The target is trehalose utilization protein from the Terrabacteria group.

Target sequence: MCLQGMGLIVLHSGHFSKIFKSLMGTSCDLKWRESDDKERLWVVDPTHPITESLPSYIELTQEEMYGEHFDIPTPDETIFISWFEGGEVFRSGVTYKRGKGKVFYFRPGHESYPTYYHPQIQQVIKNGVNWARPIETPTPEYGNARPLETIKKK

Starting minibinder sequence: QSSPYYVYIIINDDDDDDDDDDEEKVLLLYDGRVFAAILKGGRLYYTDVVDPNAAAILPILRDLLQ

Here is the predicted structure of the unmutated complex.
């Protein structure tokens, strides 16, 4: 259950997954509508690695609408915000960092639409994988410390 | 000389099957390879059966890991 240096990408309806709800500690509930609504995903953090090679927004001609409020804890980073036909908005790309573990939730992907064949959606998924890869880092030292340099004393 | 690392992708948890069935479809990226699996009861069960959403992204994941 603990993400000890592993990356986790959660797509679309995975917001209700047991793993995601357990990591969030909230209901992860939201509102939704299946009406073939147009979605525009706006890149709101263009300096983030997940946004590499993306335009200012991605437009999907048909998708399932997810709308705020999304019952998740405050994200560490918000990467995408969607607008949907009907006026709803949604935090469609958010990240969480938990020690060495990284979590990226990405909203698009209702199975009735060819969303995962869309080149820009595929680019987000690739960027997400690269961002979420574990990084080998030293374990911090605590307690009684050894000197970082040679010490001269009387 | 191995430097394995893991990325899990939860693709689809939206099916009409029994609610008591704690199954989640995942792709596991490890050691330059991509595995399809079902996560159930905290255990991974590898599978050759890949749903359509997984099939759409498997090629790009394999290319990424090369």
């Amino acid at each position: 259950m603990c993400l000890q240096g592993m990356g986790l990408i959660v797509l679309h309806s995975g917001h209700f997954s047991k793993i995601f709800k357990s990591l969030m500690g909230t209901s992860c509930d939201l509102k939704w509508r299946e009406s073939d609504d147009k979605e525009r995903l706006w890149v709101v953090d263009p300096t983030h690695p997940i946004t590499e090679s993306l335009p200012s927004y991605i437009e999907l001609t048909q998708e399932e609408m997810y709308g705020e409020h999304f019952d998740i804890p405050t994200p560490d980073e918000t990467i995408f915000i969607s607008w949907f036909e009907g006026g709803e908005v949604f935090r469609s790309g958010v990240t969480y960092k938990r020690g060495k573990g990284k979590v990226f939730y990405f909203r698009p992907g209702h199975e009735s639409y060819p969303t995962y064949y869309h080149p820009q959606i595929q680019q987000v998924i690739k960027n997400g994988v690269n961002w979420a890869r574990p990084i080998e880092t030293p374990t911090p030292e605590y307690g009684n410390a050894r000197p970082l340099e040679t010490i001269k004393k009387k | 000389q191995s430097s394995p690392y893991y990325v899990y992708i939860i693709i689809n948890d939206d099916d009409d099957d029994d609610d008591d069935d704690d199954e989640e479809k995942v792709l596991l990226l490890y050691d330059g390879r991509v595995f399809a699996a079902i996560l159930k009861g905290g255990r991974l069960y590898y599978t050759d059966v890949v749903d359509p959403n997984a099939a759409a992204i498997l090629p790009i994941l394999r290319d990424l890991l090369q």

All structures and binding effects described here are computed, not measured.

The first mutant is P52Q/I57M/L61R, in the binder's helix, with the starting design as the baseline. I57 rests against target Y116, while P52 only grazes target Y117 and L61 grazes target I125 and V129. Predicted binding is greatly weakened relative to the baseline. No reliable complex emerges. An arginine beside two hydrophobic target residues is a plausible cause, but the three mutations cannot be separated.

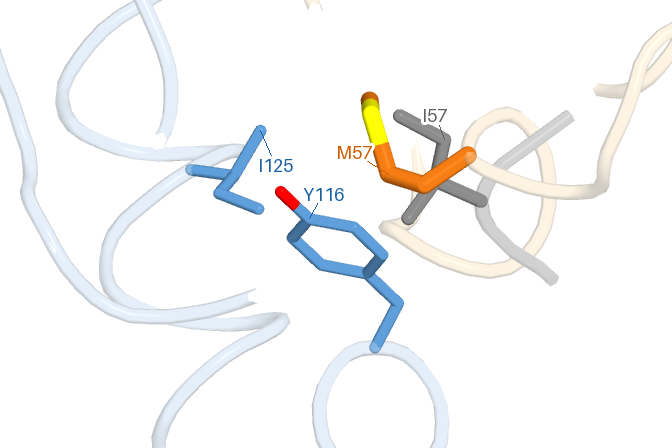
I57M near target Y116 and I125, with the old side chain in gray, the new one in orange and target residues in blue. These views use one predicted model apiece and draw its polar contacts as dashes; some don't hold up in repeat predictions, and the text doesn't count them.

D13S replaces an aspartate in the binder's first strand that lightly contacts target S13. The mutation has a neutral influence on modelled binding and is not kept. The serine makes a backbone hydrogen bond to target S13, and binder I57 gains contact with target I125, apparently to little effect.

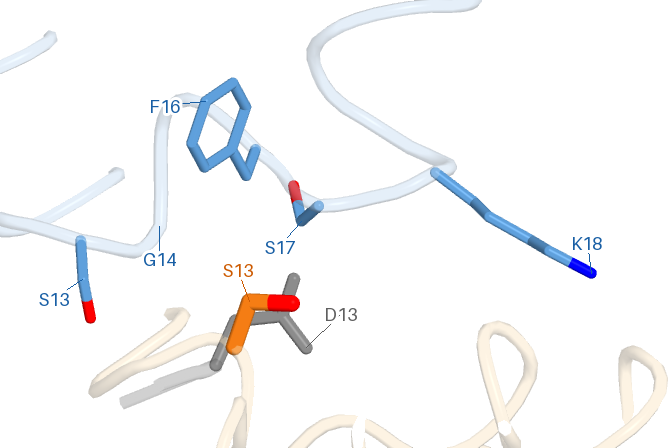
D13S with target S13, G14, F16, S17 and K18.

I10V shortens a first-strand residue that packs against target L8, V10, S17 and I19 and pairs its backbone with target I9 and L11. In the prediction it seems not to matter for binding, and the baseline stands. The valine keeps the pairing but packs only against target V10, while binder I57 reaches target I125. The preserved backbone bonds may explain the tolerance.

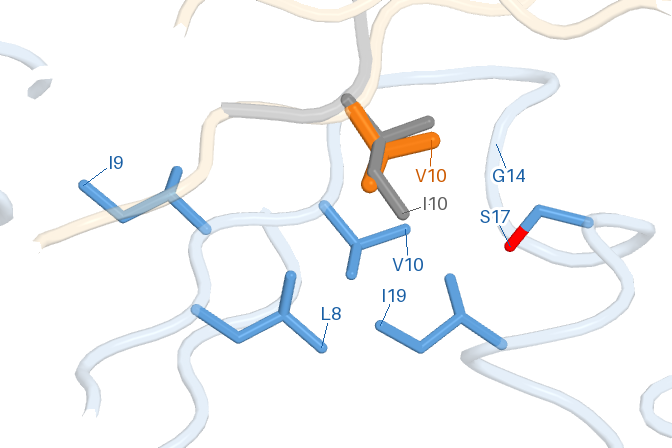
I10V with target L8, I9, V10, S17 and I19.

D14Y changes a first-strand aspartate that lies against target S13, close to the like charge of target E111. Predicted affinity is similar to the baseline's, so D14 stays. The tyrosine still contacts target S13 and adds a backbone hydrogen bond to it, and binder I57 again meets target I125. The repulsion was probably a minor cost.

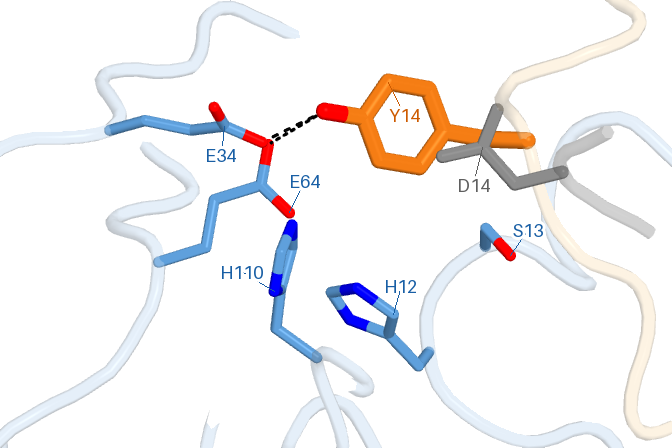
D14Y with target H12, S13, E34, E64 and H110.

Y8L/I9E/N12T alters the first strand. Binder Y8 packs against target M6 and pairs with the backbone of target G7 and I9, binder I9 sits on target I9 and L11, and N12 skims target S13. With these mutations applied, binding is expected to be sharply reduced, and they are dropped. The binder takes a different pose in which none of the new residues holds a steady contact. A glutamate facing hydrophobic side chains is the likeliest cause, though it is not tested alone.

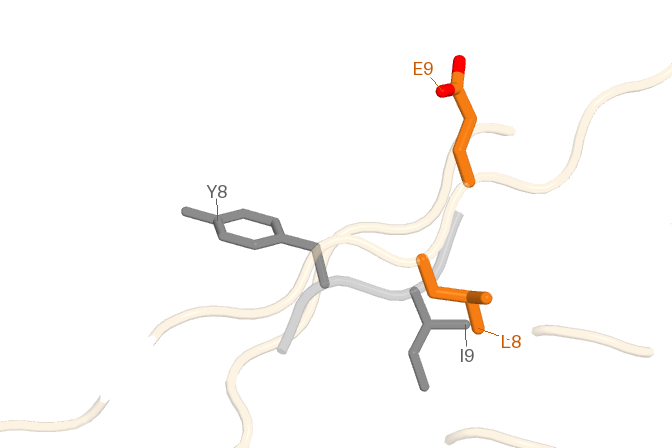
Y8L and I9E, with the old binder laid onto the mutant's pose and no target residue near enough to draw.

D22R reverses the charge of a binder loop residue that forms a salt bridge with target K18. After D22R, the computed affinity is about the same, and the baseline is retained. The arginine only brushes target F16, while binder I11 and N12 settle against target L11 and S13, respectively. Either the salt bridge is worth little, as is common near solvent, or the new contacts offset its loss.

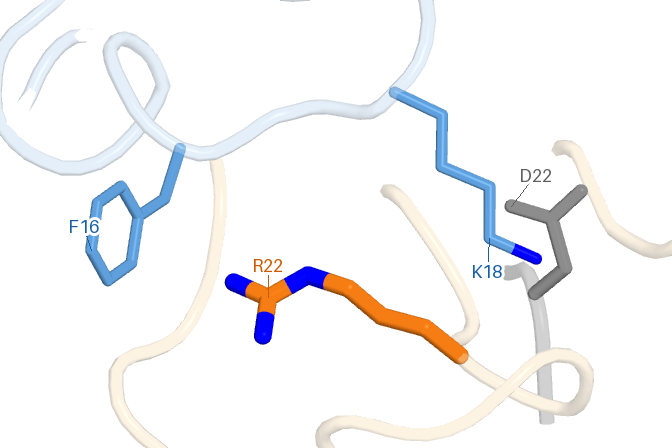
D22R with target F16 and K18.

L64Q makes polar a helix residue that lies against target K126, V129 and N130. The predicted binding is essentially unchanged, and L64 stays. The glutamine keeps contact with K126 and hydrogen-bonds to its backbone but gives up V129 and N130. Elsewhere, binder I11 meets target L11 and D14 hydrogen-bonds to target Y66. These gains may balance the lost packing.

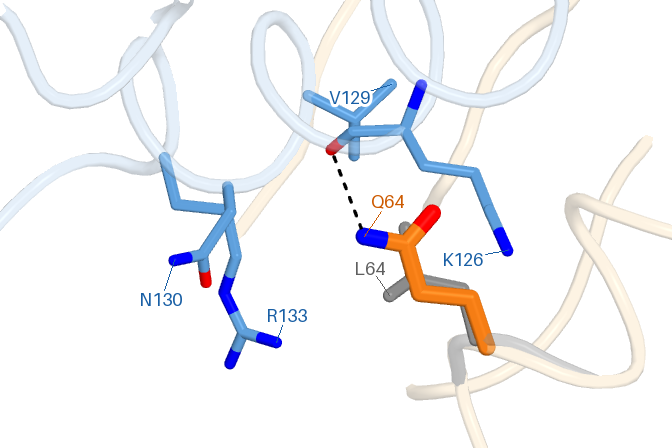
L64Q with target K126, V129, N130 and R133.

I9K puts a lysine at the first-strand position that sits on target I9 and L11. This mutation strongly disfavors binding in the model and is discarded. The binder can no longer be placed with confidence. Because the change is isolated, it points to a need for a nonpolar side chain here, probably because burying a charge between aliphatic residues is costly. That also fits the earlier mutant containing I9E.

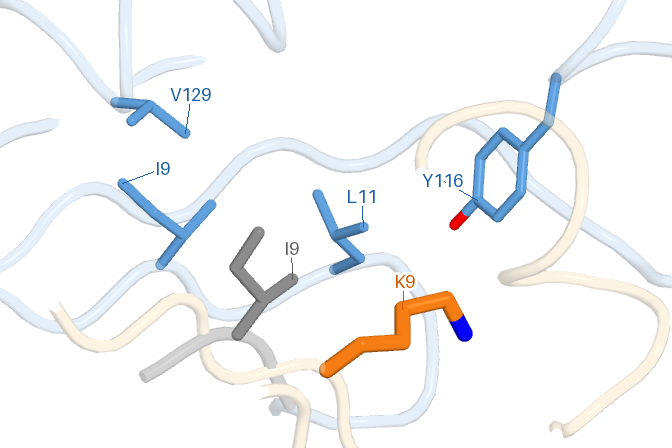
I9K laid onto the baseline pose, with target I9, L11, Y116 and V129.

Y6D changes the start of the first strand, where the tyrosine leans on target M6 and pairs with the backbone of target G7. It seems to help predicted binding, and this mutant becomes the baseline. The aspartate keeps the pairing and contacts target P134, which binder Y5 releases, while binder Y8 gains target L8 and I19. The benefit may come from a smaller residue letting the strand settle differently, since no salt bridge appears.

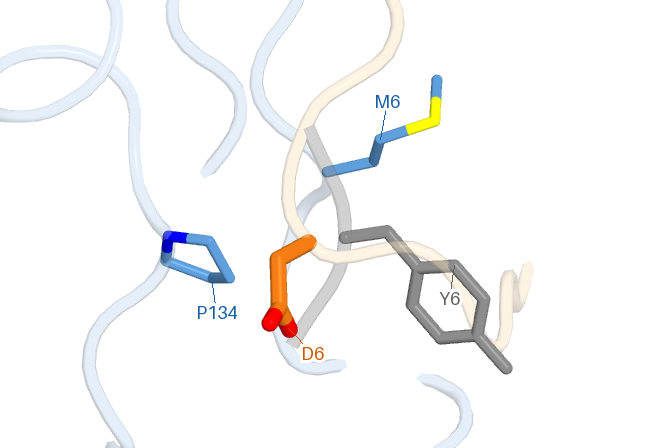
Y6D with target M6 and P134.

Y5F/N12S is made on top of Y6D. In this baseline, loop residue Y5 grazes target M6, and N12 makes a backbone hydrogen bond to target S13 and lies against target G14. Computed affinity is higher than the baseline's, and both mutations are carried forward. F5 packs against M6, a good match for a nonpolar ring, whereas S12 is left with only faint contacts. Binder D13 and A56 gain backbone hydrogen bonds to target S13 and Q122, while binder I10, L29 and N53 lose target I19, V129 and E111, respectively. Neither mutation can be credited alone.

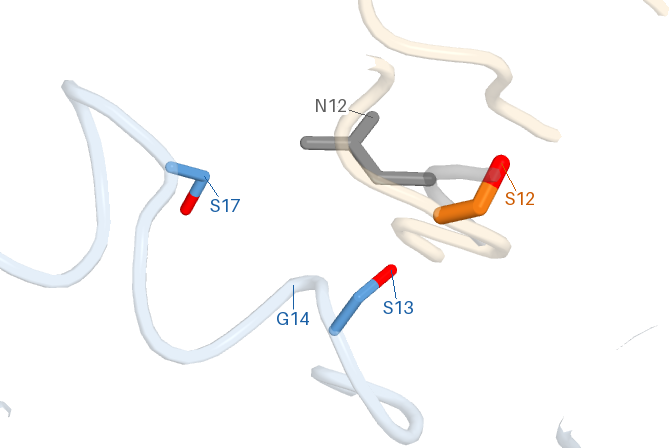
N12S with target S13, G14 and S17.

E24F/A55V involves the second strand and the helix. E24 lies against target S17 and hydrogen-bonds to the backbone of target K18, and A55 just reaches target Y117. With the pair applied, modelled binding is greatly reduced, so the baseline holds. No dependable pose is found. Phenylalanine cannot replace the glutamate's hydrogen bond, and valine is a poorer helix former than alanine, so either could be responsible.

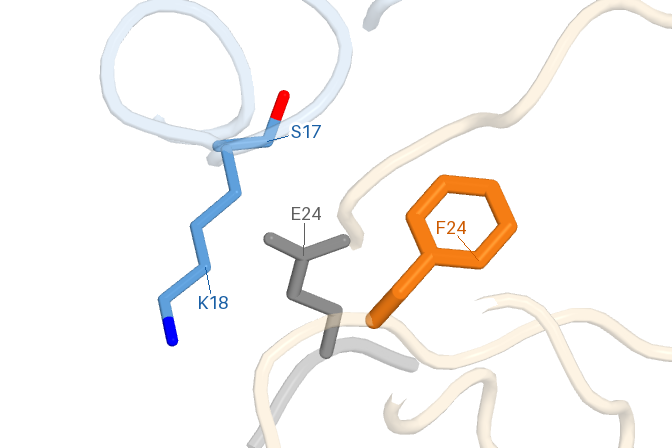
E24F laid onto the baseline pose, with target S17 and K18.

S2L/Y8V changes a loop serine that skims target Q4 and the strand tyrosine that now covers target M6, L8 and I19. After these mutations, predicted affinity is about the same, and neither is kept. V8 retains the backbone pairing and the M6 and L8 contacts, and L2 takes over from binder F5 on M6. Binder V7, I10 and L29 gain target I9, I19 and V129, respectively. The hydrophobic packing appears to be redistributed without net benefit.

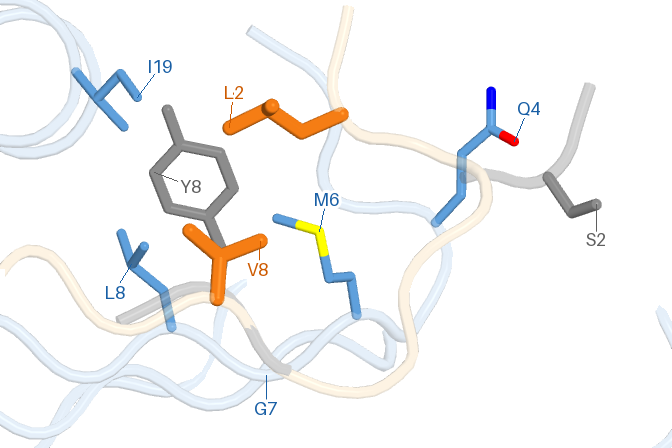
Y8V and S2L with target Q4, M6, G7, L8 and I19.

F5W/D13R/A56S spans the loop, first strand and helix. F5 contacts target M6, and D13 touches target S17 and has a backbone hydrogen bond to target S13. A56 nestles against target Y116 and Y117, with a backbone hydrogen bond to target Q122. The computed call is much weaker binding, and the mutant is set aside. W5 keeps M6 and R13 keeps its hydrogen bond but loses S17, while S56 retains only Y117. Binder I10, L29 and N53 regain their earlier contacts. A polar hydroxyl may suit the tyrosine pair poorly, although the other mutations could contribute.

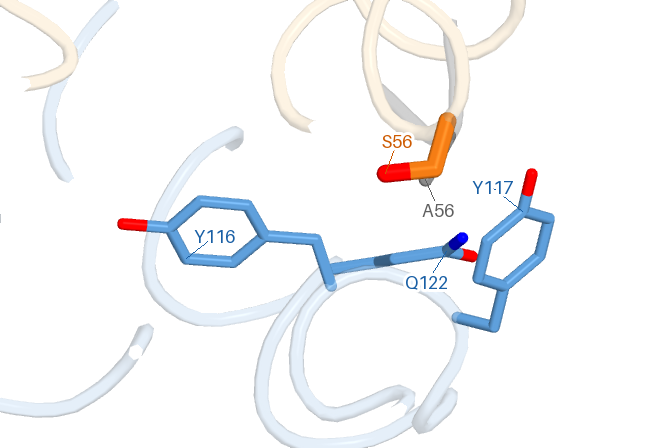
A56S with target Y116, Y117 and Q122.

I11V trims a first-strand residue in marginal contact with target L11 and Y116. It seems to hurt predicted binding, so I11 stays. The valine makes the same faint contacts, and binder A56 loses its hydrogen bond to target Q122. The local contacts do not explain the result.

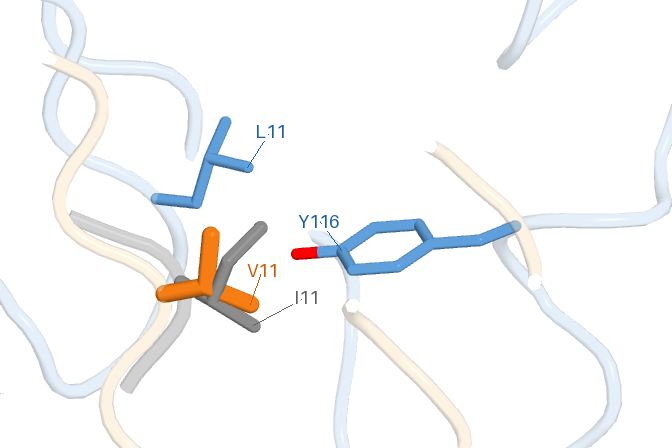
I11V with target L11 and Y116.

I9V/D13V/P52R revisits three binder positions: I9 on target I9 and L11, D13 at target S13 and S17, and P52 at the fringe of target Y117. Predicted affinity is higher than the baseline's, and all three mutations are adopted. V9 keeps both hydrophobic partners, and V13 adds packing against S13 to the existing contacts. R52 lies against Y117 and hydrogen-bonds to the backbone of target E111 and Y113. Binder V7 gains target V129, while Y8 loses target I19 and A56 its bond to target Q122. Arginine's ability to reach backbone carbonyls is an attractive explanation, but no mutant isolates it.

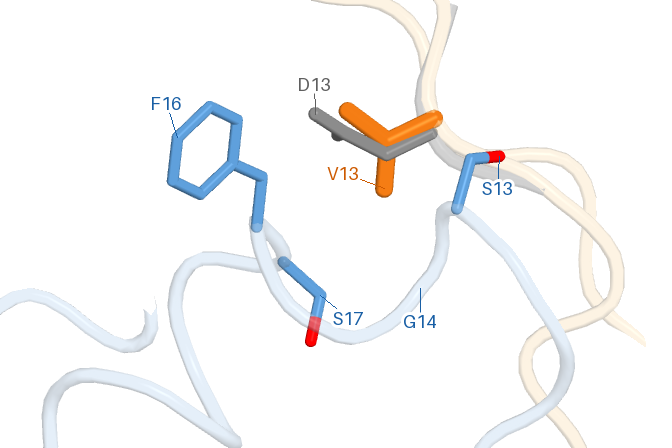
D13V with target S13, G14, F16 and S17.

Y8A/I10F/L61F moves bulk around the interface. In the first strand, Y8 contacts target M6 and L8, and I10 contacts target L8, V10 and S17; in the helix, L61 rests on target V129. After these mutations, modelled affinity is lower, and the baseline is unchanged. Backbone pairing survives, but A8 loses L8 and F10 trades target V10 for I19. F61 adds target I125, and binder A56 recovers its bond to target Q122. The larger rings may fail to make up for the packing lost along the strand.

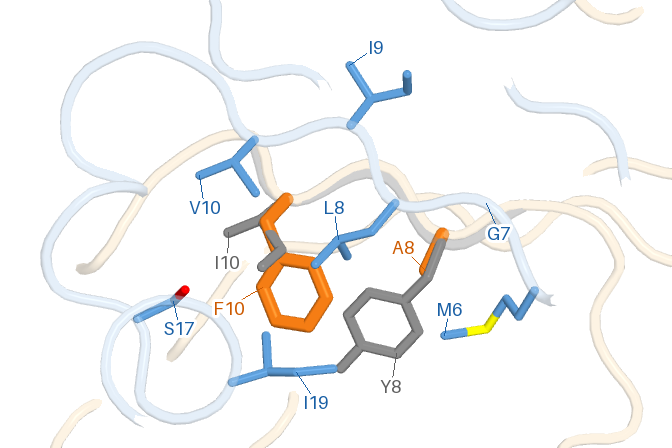
I10F and Y8A with target M6, L8, V10, S17 and I19.

The best design overall is Y5F/Y6D/I9V/N12S/D13V/P52R, which has a confidently modelled interface and is predicted to bind far better than the start.

Final sequence: QSSPFDVYVIISVDDDDDDDDDEEKVLLLYDGRVFAAILKGGRLYYTDVVDRNAAAILPILRDLLQ

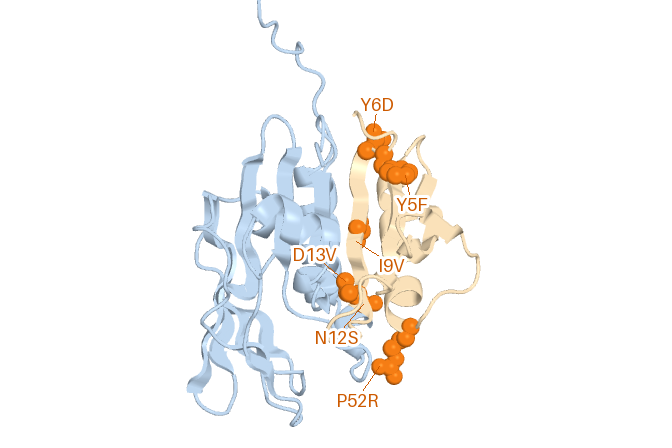
The whole final complex, with the target in pale blue, the binder in pale orange and side chains that differ from the start as orange spheres.

The predictions favor a binder whose first strand pairs, through positions 6, 8 and 10, with the backbone of target G7, I9 and L11. Binder position 9 needs an aliphatic side chain such as isoleucine or valine. Positions 8 and 10 tolerate valine, position 11 prefers isoleucine to valine, and position 6 does better with aspartate than tyrosine. The favored combinations also place F5 on target M6 and V13 on target S13 and S17, and keep E24 bonded to the backbone of target K18.

On the helix, the predictions favor nonpolar A56 and I57 against target Y116, with I60, L61 and L64 along the target helix from Q122 to N130, and hydrogen-bond donors R52 and N53 reaching the backbone of the target loop from G109 to Y113. Binder positions 14, 22 and 64 accept the substitutions tried without predicted gain. The clearest thing to avoid is a charge at position 9. On the weaker evidence of combined mutations, arginine at 61, serine at 56, phenylalanine at 24, and alanine at 8 together with phenylalanines at 10 and 61 are also disfavored.